# Reading a minibinder interface with Trichuris Enhancer of yellow 2

Target, the Enhancer of yellow 2 transcription factor homolog from Trichuris: MSSAENEQQDFRETEVYSKMLRVTRKLLHESGWDQKVEHACQEFILTNGVDKITLEQLIVEVKPIARQLIPESVKRDLLERLEELFI

Starting design, an 89-residue minibinder: RRRRRRRRREEEEEEEEEEEEEYLREFLRRLARIVRHGNKHVRRGKGVNVDTLLEIVRELKNLRLEIPRELLEDALREFESRRGRRRRR

This is the structural model for those sequences.
Amino acid sequence: MSSAENEQQDFRETEVYSKMLRVTRKLLHESGWDQKVEHACQEFILTNGVDKITLEQLIVEVKPIARQLIPESVKRDLLERLEELFI
Amino acid sequence: RRRRRRRRREEEEEEEEEEEEEYLREFLRRLARIVRHGNKHVRRGKGVNVDTLLEIVRELKNLRLEIPRELLEDALREFESRRGRRRRR
């Protein structure tokens, strides 16, 4: 019973998963996400000063911003692609 | 001149990796330019903090690998939830 509920943890190593990962990267790239994340890194450096930055600060500050920068249209398009593949 | 056909998948993956490396190099150049112009004290013998710049580039590379995977996994969870496979109380 609990084993069947853990399918998504261990067994998404299929060709479909790899294809969908490539689709995800393409949708993000076409949305301009790559440039927005780069811009966020640049703003963090300018705000804090390169001499005062640590790697931990960069990770803590930029990673959540990169997640927030994901357009909702990308999320919606990705769900639509999943629905098409499985039905 | 020789034009050999290669498998499209392998060619596309190699091209994507080369494009990623080129993008990261250009990003490093842009960062170095910003730091040089935005930090006046660098010219007074302190130097540019190259290690910090390289770690920033490395972290950007990691984010560009991790976040698309996270997004896909979140979408898979939401997709399964919409199909009614999750149990409700």
């Amino acid at each position: 019973m609990s084993s069947a509920e853990n399918e998504q943890q261990d067994f998404r190593e299929t060709e479909v998963y790899s294809k969908m990962l490539r689709v995800t990267r393409k949708l993000l790239h076409e949305s301009g996400w790559d440039q927005k994340v780069e811009h966020a890194c640049q703003e963090f450096i300018l705000t804090n000063g390169v001499d005062k930055i640590t790697l931990e600060q960069l990770i803590v500050e930029v990673k959540p911003i990169a997640r927030q920068l994901i357009p909702e249209s990308v999320k919606r398009d990705l769900l639509e692609r999943l629905e098409e593949l499985f039905i | 001149r020789r034009r050999r056909r290669r498998r499209r998948r392998e060619e596309e993956e190699e091209e994507e990796e080369e494009e990623e490396e080129e993008y990261l190099r250009e990003f490093l150049r842009r960062l170095a330019r910003i730091v040089r112009h935005g930090n006046k004290h660098v010219r007074r013998g302190k130097g540019v903090n190259v290690d910090t710049l390289l770690e920033i580039v490395r972290e950007l590379k990691n984010l560009r690998l991790e976040i698309p995977r996270e997004l896909l996994e979140d979408a898979l969870r939401e997709f399964e939830s919409r199909r009614g496979r999750r149990r409700r109380r």

The site is a mostly helical surface of the target, mixing nonpolar residues such as Leu28, Trp33, Ile70 and Leu78 with charged ones such as Asp34, Glu38 and Arg67. The binder's first helix lies along the target from Asp34 to Val50, while its second reaches from target Leu55 across to Tyr17 and Phe86.

All structures and binding outcomes here come from computation rather than experiment. Each variant makes one or two swaps in the reference, the best design so far, and is compared with it. The starting design is the first reference.

## 1. R30K

Arg30, on the binder's first helix, forms a salt bridge with target Glu38. What happens with lysine there?

Result: The variant ranks about the same, and the reference stays. Lys30 makes the same salt bridge, so either long, positive side chain seems to serve.

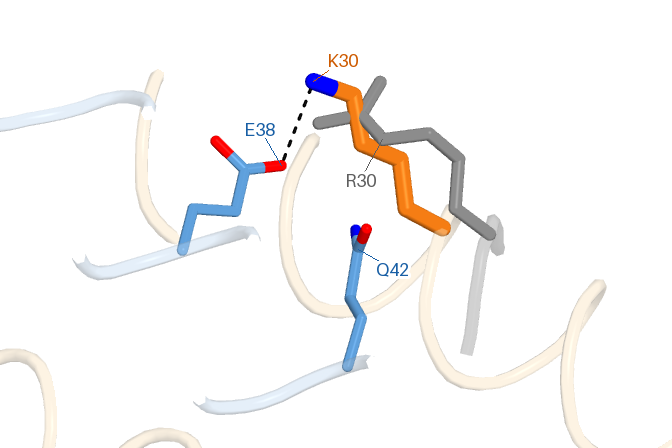
R30K beside target Glu38 and Gln42, with the old side chain gray, the new one orange and target residues blue. Here and below, any dashes link polar atoms that lie close in one sampled model; only those that persist from model to model count as bonds in the text.

## 2. V35A and R87E

Binder Val35, in the first helix, rests against target Val50, while Arg87, in the second, has no steady target contact. How does the pair of swaps fare?

Result: The prediction is essentially unchanged, so neither is kept. Ala35 only grazes Val50, Glu87 finds no partner, and binder Glu55 leaves target Leu55. These small contacts appear dispensable.

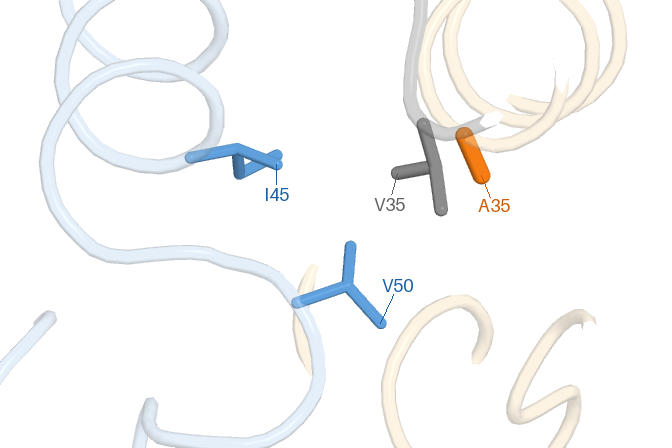
V35A with target Ile45 and Val50.

## 3. L71V

Leu71, on the binder's second helix, packs against target Thr24, Leu28, Ile70, Lys75 and Leu78. What does the shorter valine do?

Result: The modelled interaction holds level, and the reference is unchanged. Val71 reaches only Thr24 and Ile70, which suggests that leucine's extra reach brings little net benefit.

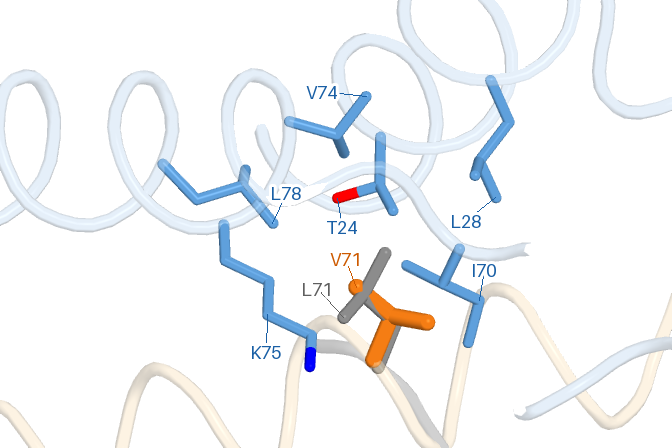
L71V among target Thr24, Leu28, Ile70, Lys75 and Leu78.

## 4. E66S

Glu66, in the binder's second helix, pairs with target Lys63. How does a small, neutral serine compare?

Result: The two rank alike, so Glu66 remains. Ser66 hardly reaches Lys63. Surface salt bridges compete with water, which may be why this one can go at no evident cost.

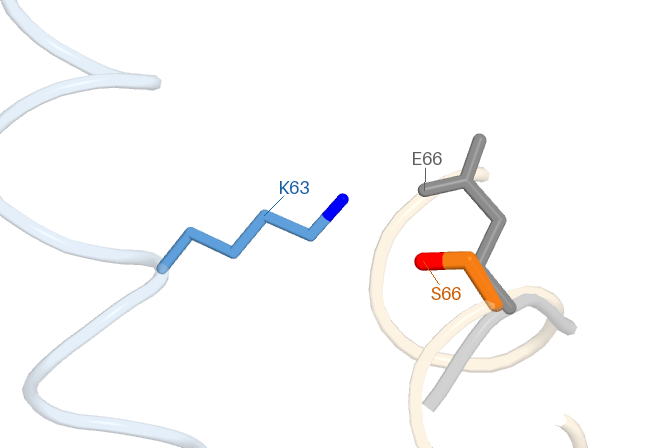
E66S next to target Lys63.

## 5. P68T and A75V

In the binder's second helix, Pro68 touches target Arg25 and Leu28, and Ala75 touches target Leu78. What follows from threonine and valine at these positions?

Result: The modelled interaction gets stronger, and this variant becomes the reference. Thr68 adds target Thr24 to proline's contacts, while Val75 spreads over target Lys75, Leu78 and Leu79. Elsewhere, binder Glu13 gains a salt bridge with target Arg22, and binder Leu72 loses target Leu78. Removing proline may ease the helix, and valine may fill the nonpolar patch better, but neither swap can be credited alone.

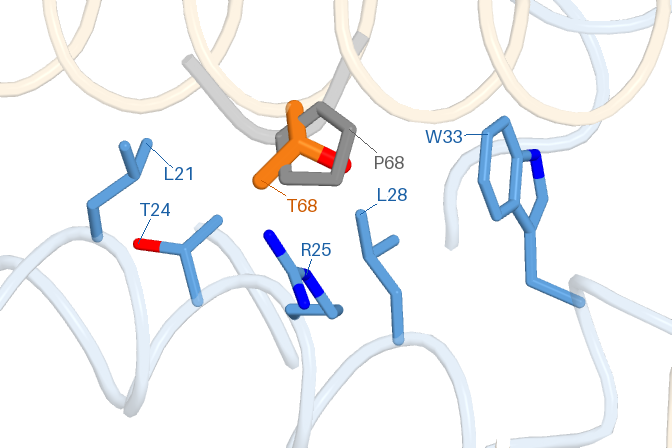
P68T with target Leu21, Thr24, Arg25, Leu28 and Trp33.

## 6. E16D

Glu16, on the binder's first helix, just brushes target Arg22. What if the acid is one carbon shorter?

Result: The ranking hardly moves, and the swap is not kept. Asp16 forms a salt bridge with target Lys26, but this new pairing brings no predicted advantage.

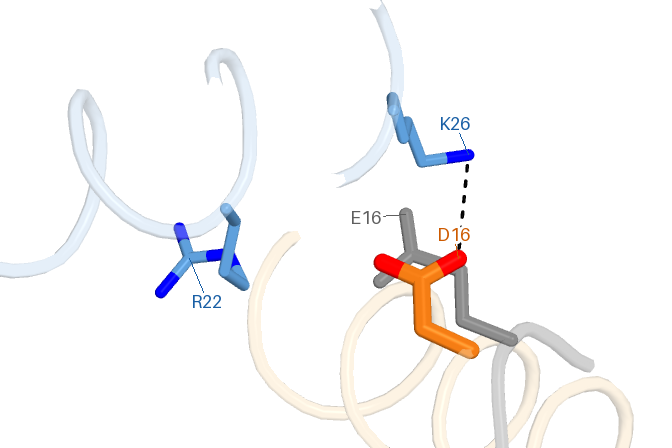
E16D near target Arg22 and Lys26.

## 7. E59Q

Binder Glu59, in the second helix, lies against target Leu55 and Ile59. Does it matter if the charge is removed?

Result: The variant is computed to be neutral, leaving the reference in place. Gln59 keeps only Ile59. The position probably works through its carbon chain more than its charge.

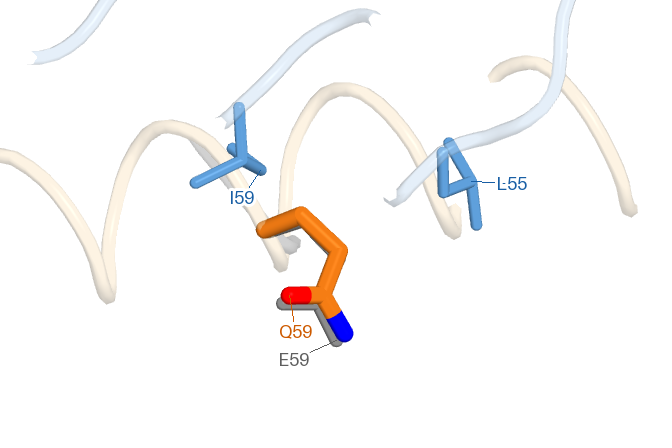
E59Q with target Leu55 and Ile59.

## 8. R64T and I67F

On the binder's second helix, Arg64 packs against target Trp33 and forms a salt bridge with Asp34. Ile67 sits among target Trp33, Ala66, Arg67 and Ile70. How do threonine and phenylalanine fare?

Result: The variant comes out behind in the prediction and is dropped. Thr64 retains Trp33 without the salt bridge, and Phe67 exchanges target Ile70 for Lys63. Binder Leu60 and Leu63 also lose some packing. The missing charge pair, the bulky ring or both could be responsible.

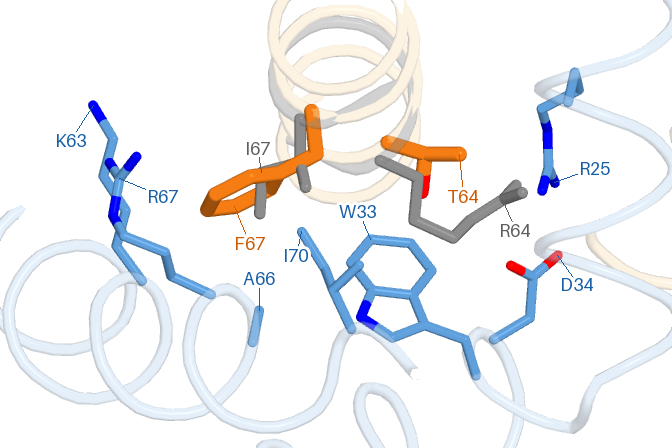
R64T and I67F with target Trp33, Asp34, Lys63, Ala66, Arg67 and Ile70.

## 9. L63Q and E66D

Binder Leu63, in the second helix, packs against target Ile59, Val62 and Lys63, and binder Glu66 pairs with that lysine. What do these two swaps do together?

Result: This is expected to be a weaker binder, so the reference stands. Gln63 hydrogen-bonds to Lys63 but loses Val62, while Asp66 scarcely meets Lys63. Binder Leu60, Ile67 and Thr68 shed contacts too. Since E66S was tolerated earlier, placing polar glutamine on a nonpolar patch is the likelier cause, though it is not tested alone.

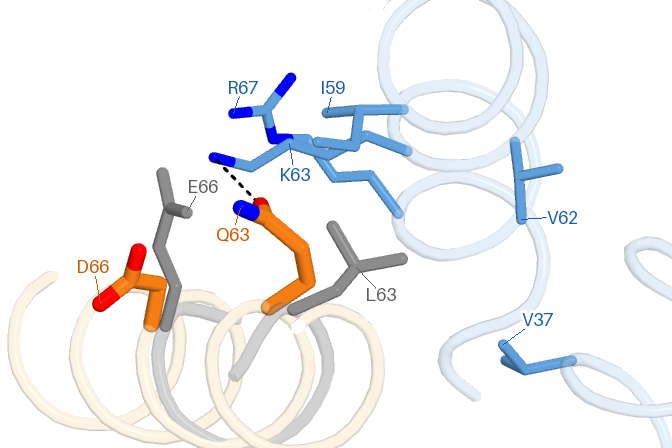
L63Q and E66D with target Ile59, Val62 and Lys63.

## 10. L71V

Binder Leu71 still touches target Thr24, Leu28, Ile70, Lys75 and Leu78, now with Thr68 and Val75 as its neighbors on the helix. How does valine fare in this setting?

Result: The swap is computed to be favorable and joins the reference. Val71 again touches only Thr24 and Ile70. Farther off, binder loop residues Val42 and Val48 settle onto the target around Val50, Asp51 and Ile53, while binder Val35 and Leu60 lose contacts. With Val75 now covering target Lys75 and Leu78, a smaller residue at 71 may let the binder seat better. A swap that is neutral in one background can matter in another.

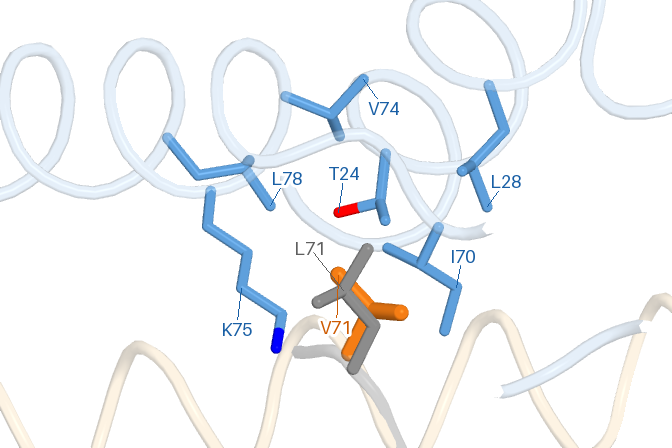
L71V with target Thr24, Leu28, Ile70, Val74, Lys75 and Leu78.

## 11. V35I and R64L

Binder Val35 now only skims target Val50. Binder Arg64 lies on target Trp33 and pairs with Asp34, close to the like-charged Arg25. What happens with isoleucine and leucine?

Result: The variant ranks far lower and is discarded. Ile35 grazes target Ile45, and Leu64 packs against Trp33 and Val37 without the salt bridge. Binder Tyr23 also loses its hydrogen bonds to target Glu38 and the Asp34 backbone. Disrupting this polar cluster is a plausible cause, but this variant cannot separate the swaps.

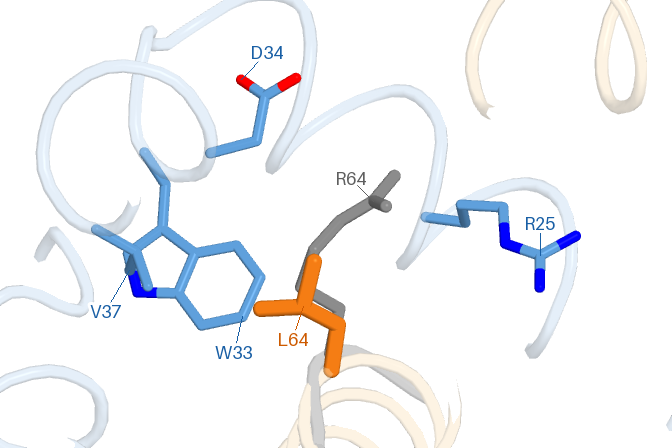
R64L with target Arg25, Trp33, Asp34 and Val37.

## 12. R64L

Binder Arg64 has target Trp33, Asp34 and Arg25 around it. What does leucine do as the only swap?

Result: The modelled interaction gets much weaker, and Arg64 stays. Leu64 again meets Trp33 and Val37, and binder loop residues Val42 and Val48 lose packing. This swap is enough for a large drop. The bridge to Asp34 apparently outweighs both the new nonpolar contact and any relief of repulsion from Arg25.

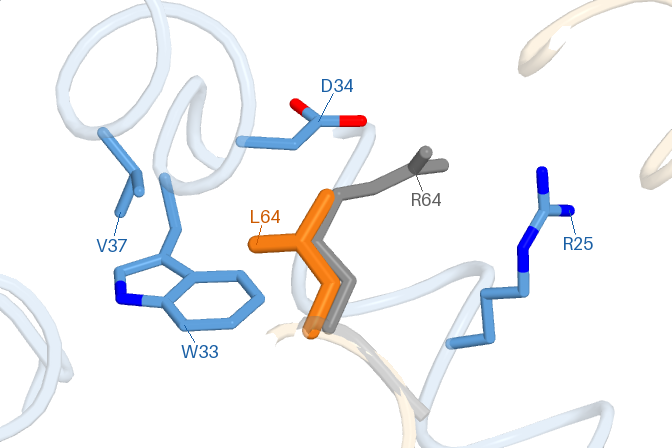
R64L beside target Arg25, Trp33, Asp34 and Val37.

## 13. K61Y

Lys61, on the binder's second helix, makes no lasting contact with the target. What does tyrosine change?

Result: The variant falls far behind in the prediction and is set aside. Tyr61 only brushes target Arg25. Binder Glu13 loses its bridge to target Arg22 and binder Val48 leaves the target loop, while binder Val35 and Glu55 regain packing. The local contacts do not explain so large a drop.

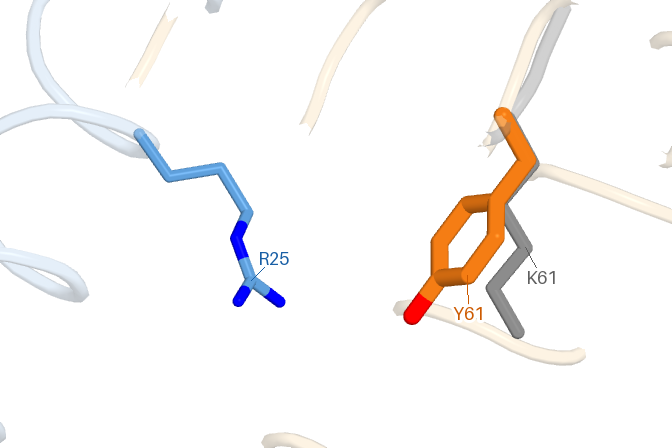
K61Y near target Arg25.

## 14. F79R

Phe79, late in the binder's second helix, covers target Leu79, Leu82, Glu83 and Phe86. How does arginine compare?

Result: Predicted binding is about the same, and Phe79 is retained. Arg79 keeps Leu79 and Phe86, while binder Val75 picks up target Leu82. Arginine's long carbon chain may partly stand in for the ring.

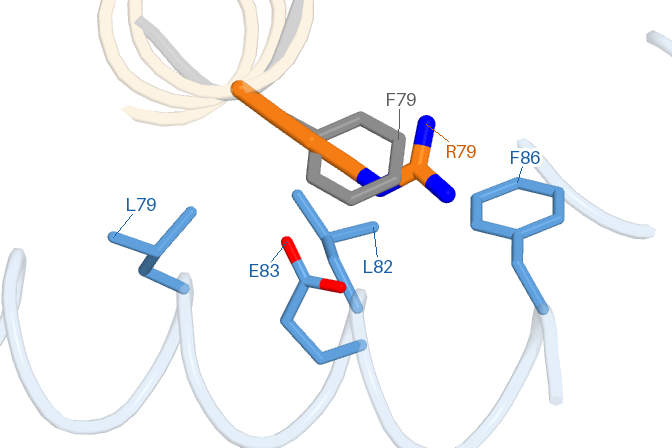
F79R with target Leu79, Leu82, Glu83 and Phe86.

## 15. I67E

Binder Ile67 packs among target Trp33, Ala66, Arg67 and Ile70. What happens when it becomes an acid?

Result: The variant ranks level with the reference, which stays. Glu67 touches Trp33 and forms a salt bridge with target Arg67, while binder Glu66 loses its own bridge to that arginine. The new pairing may offset the lost packing on Ala66 and Ile70.

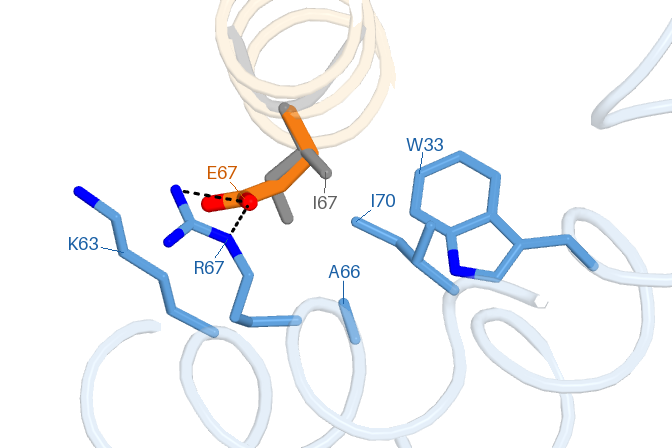
I67E with target Trp33, Ala66, Arg67 and Ile70.

## 16. R7E and R64L

Arg7, early in the binder's first helix, has no steady target partner, whereas binder Arg64 engages target Trp33 and Asp34. How does this combination fare?

Result: It is expected to be a much weaker binder and is not carried forward. Glu7 makes no steady contact, and Leu64 again trades the Asp34 bridge for Val37. Binder Tyr23 loses its hydrogen bond to the Asp34 backbone. R64L alone gives a similar drop, so it probably accounts for this one.

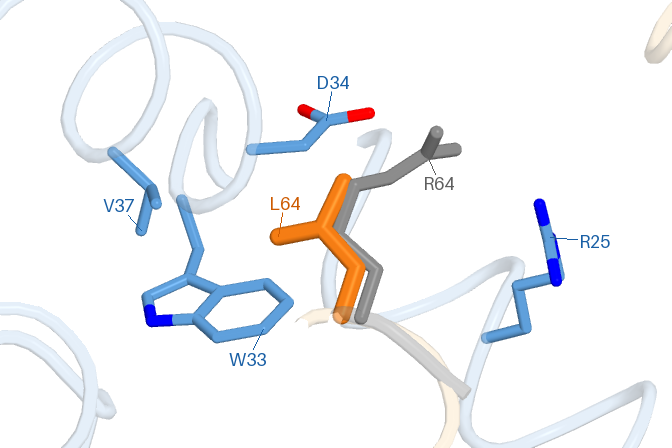
R64L among target Arg25, Trp33, Asp34 and Val37.

## 17. E26R and R30N

In the binder's first helix, Glu26 has no regular target contact, and Arg30 pairs with target Glu38. What follows from arginine at 26 and asparagine at 30?

Result: The pair is computed to be unfavorable, so the reference holds. Arg26 finds no partner, and Asn30 barely reaches target Glu38 and Gln42. Loss of the salt bridge is a likely reason, consistent with lysine being tolerated at 30, although E26R may contribute.

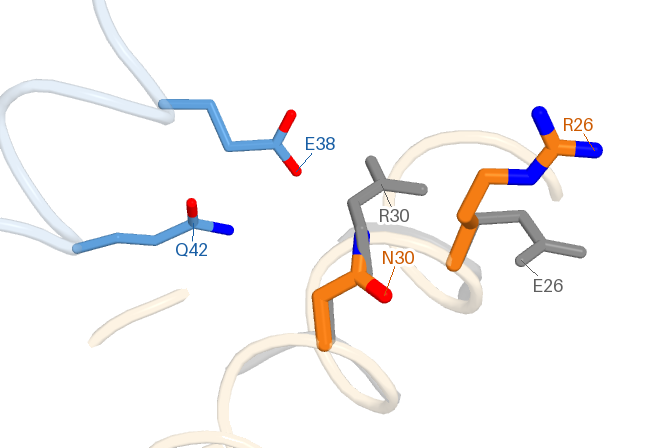
E26R and R30N with target Glu38 and Gln42.

## 18. R69K and L76I

On the binder's second helix, Arg69 leans on target Leu21, and Leu76 touches target Tyr17 and Leu82. How do lysine and isoleucine compare?

Result: The prediction shows no real difference, and neither swap is kept. Lys69 holds Leu21, while Ile76 keeps Tyr17 and exchanges Leu82 for target Phe11. Similar side chains seem to offer comparable packing here.

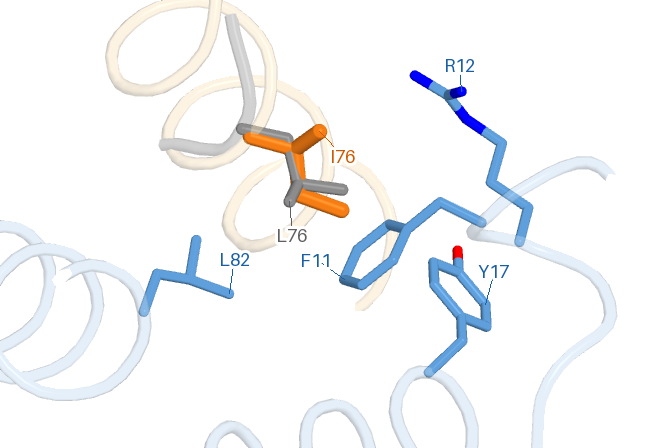
L76I with target Phe11, Arg12, Tyr17 and Leu82.

## The best design

Variant 10 is the best overall. It carries P68T, A75V and L71V, ranks far higher than the starting design, and has a confidently predicted interface.

Its sequence: RRRRRRRRREEEEEEEEEEEEEYLREFLRRLARIVRHGNKHVRRGKGVNVDTLLEIVRELKNLRLEITREVLEDVLREFESRRGRRRRR

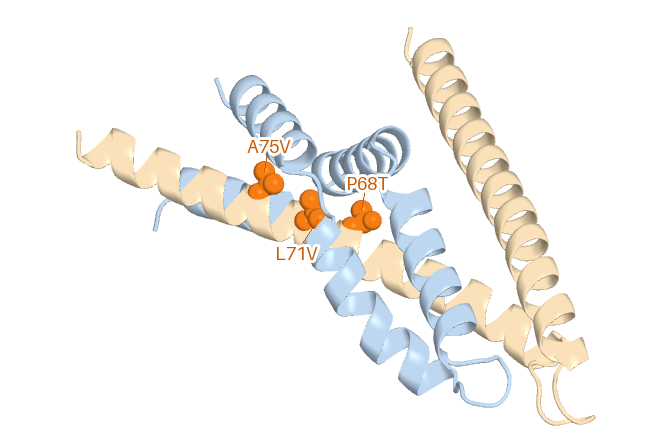
The final complex, with the target pale blue, the binder pale orange and side chains that differ from the start as orange spheres.

## What this target wants from a binder

The predictions most clearly favor arginine at binder position 64, lying on target Trp33 and pairing with Asp34. Nearby, binder Tyr23 hydrogen-bonds to the Asp34 backbone and to Glu38, and position 30 appears to need a long, positive side chain for Glu38.

Along the second helix, they favor the compact, branched set of Thr68, Val71 and Val75 over the target surface from Thr24 and Leu28 to Ile70 and Leu78. Valine at 71 helps only once the other two are present. Binder position 63 probably needs a nonpolar residue for target Ile59 and Val62. There is more latitude at binder positions 16, 59, 66, 67 and 79, where the single swaps tried change little.

The predictions argue strongly against leucine at 64 and tyrosine at 61, and also against the pairs R64T with I67F, L63Q with E66D, and E26R with R30N. They favor keeping the charge pairs at target Asp34 and Glu38 intact and fitting side-chain size to the neighboring residues.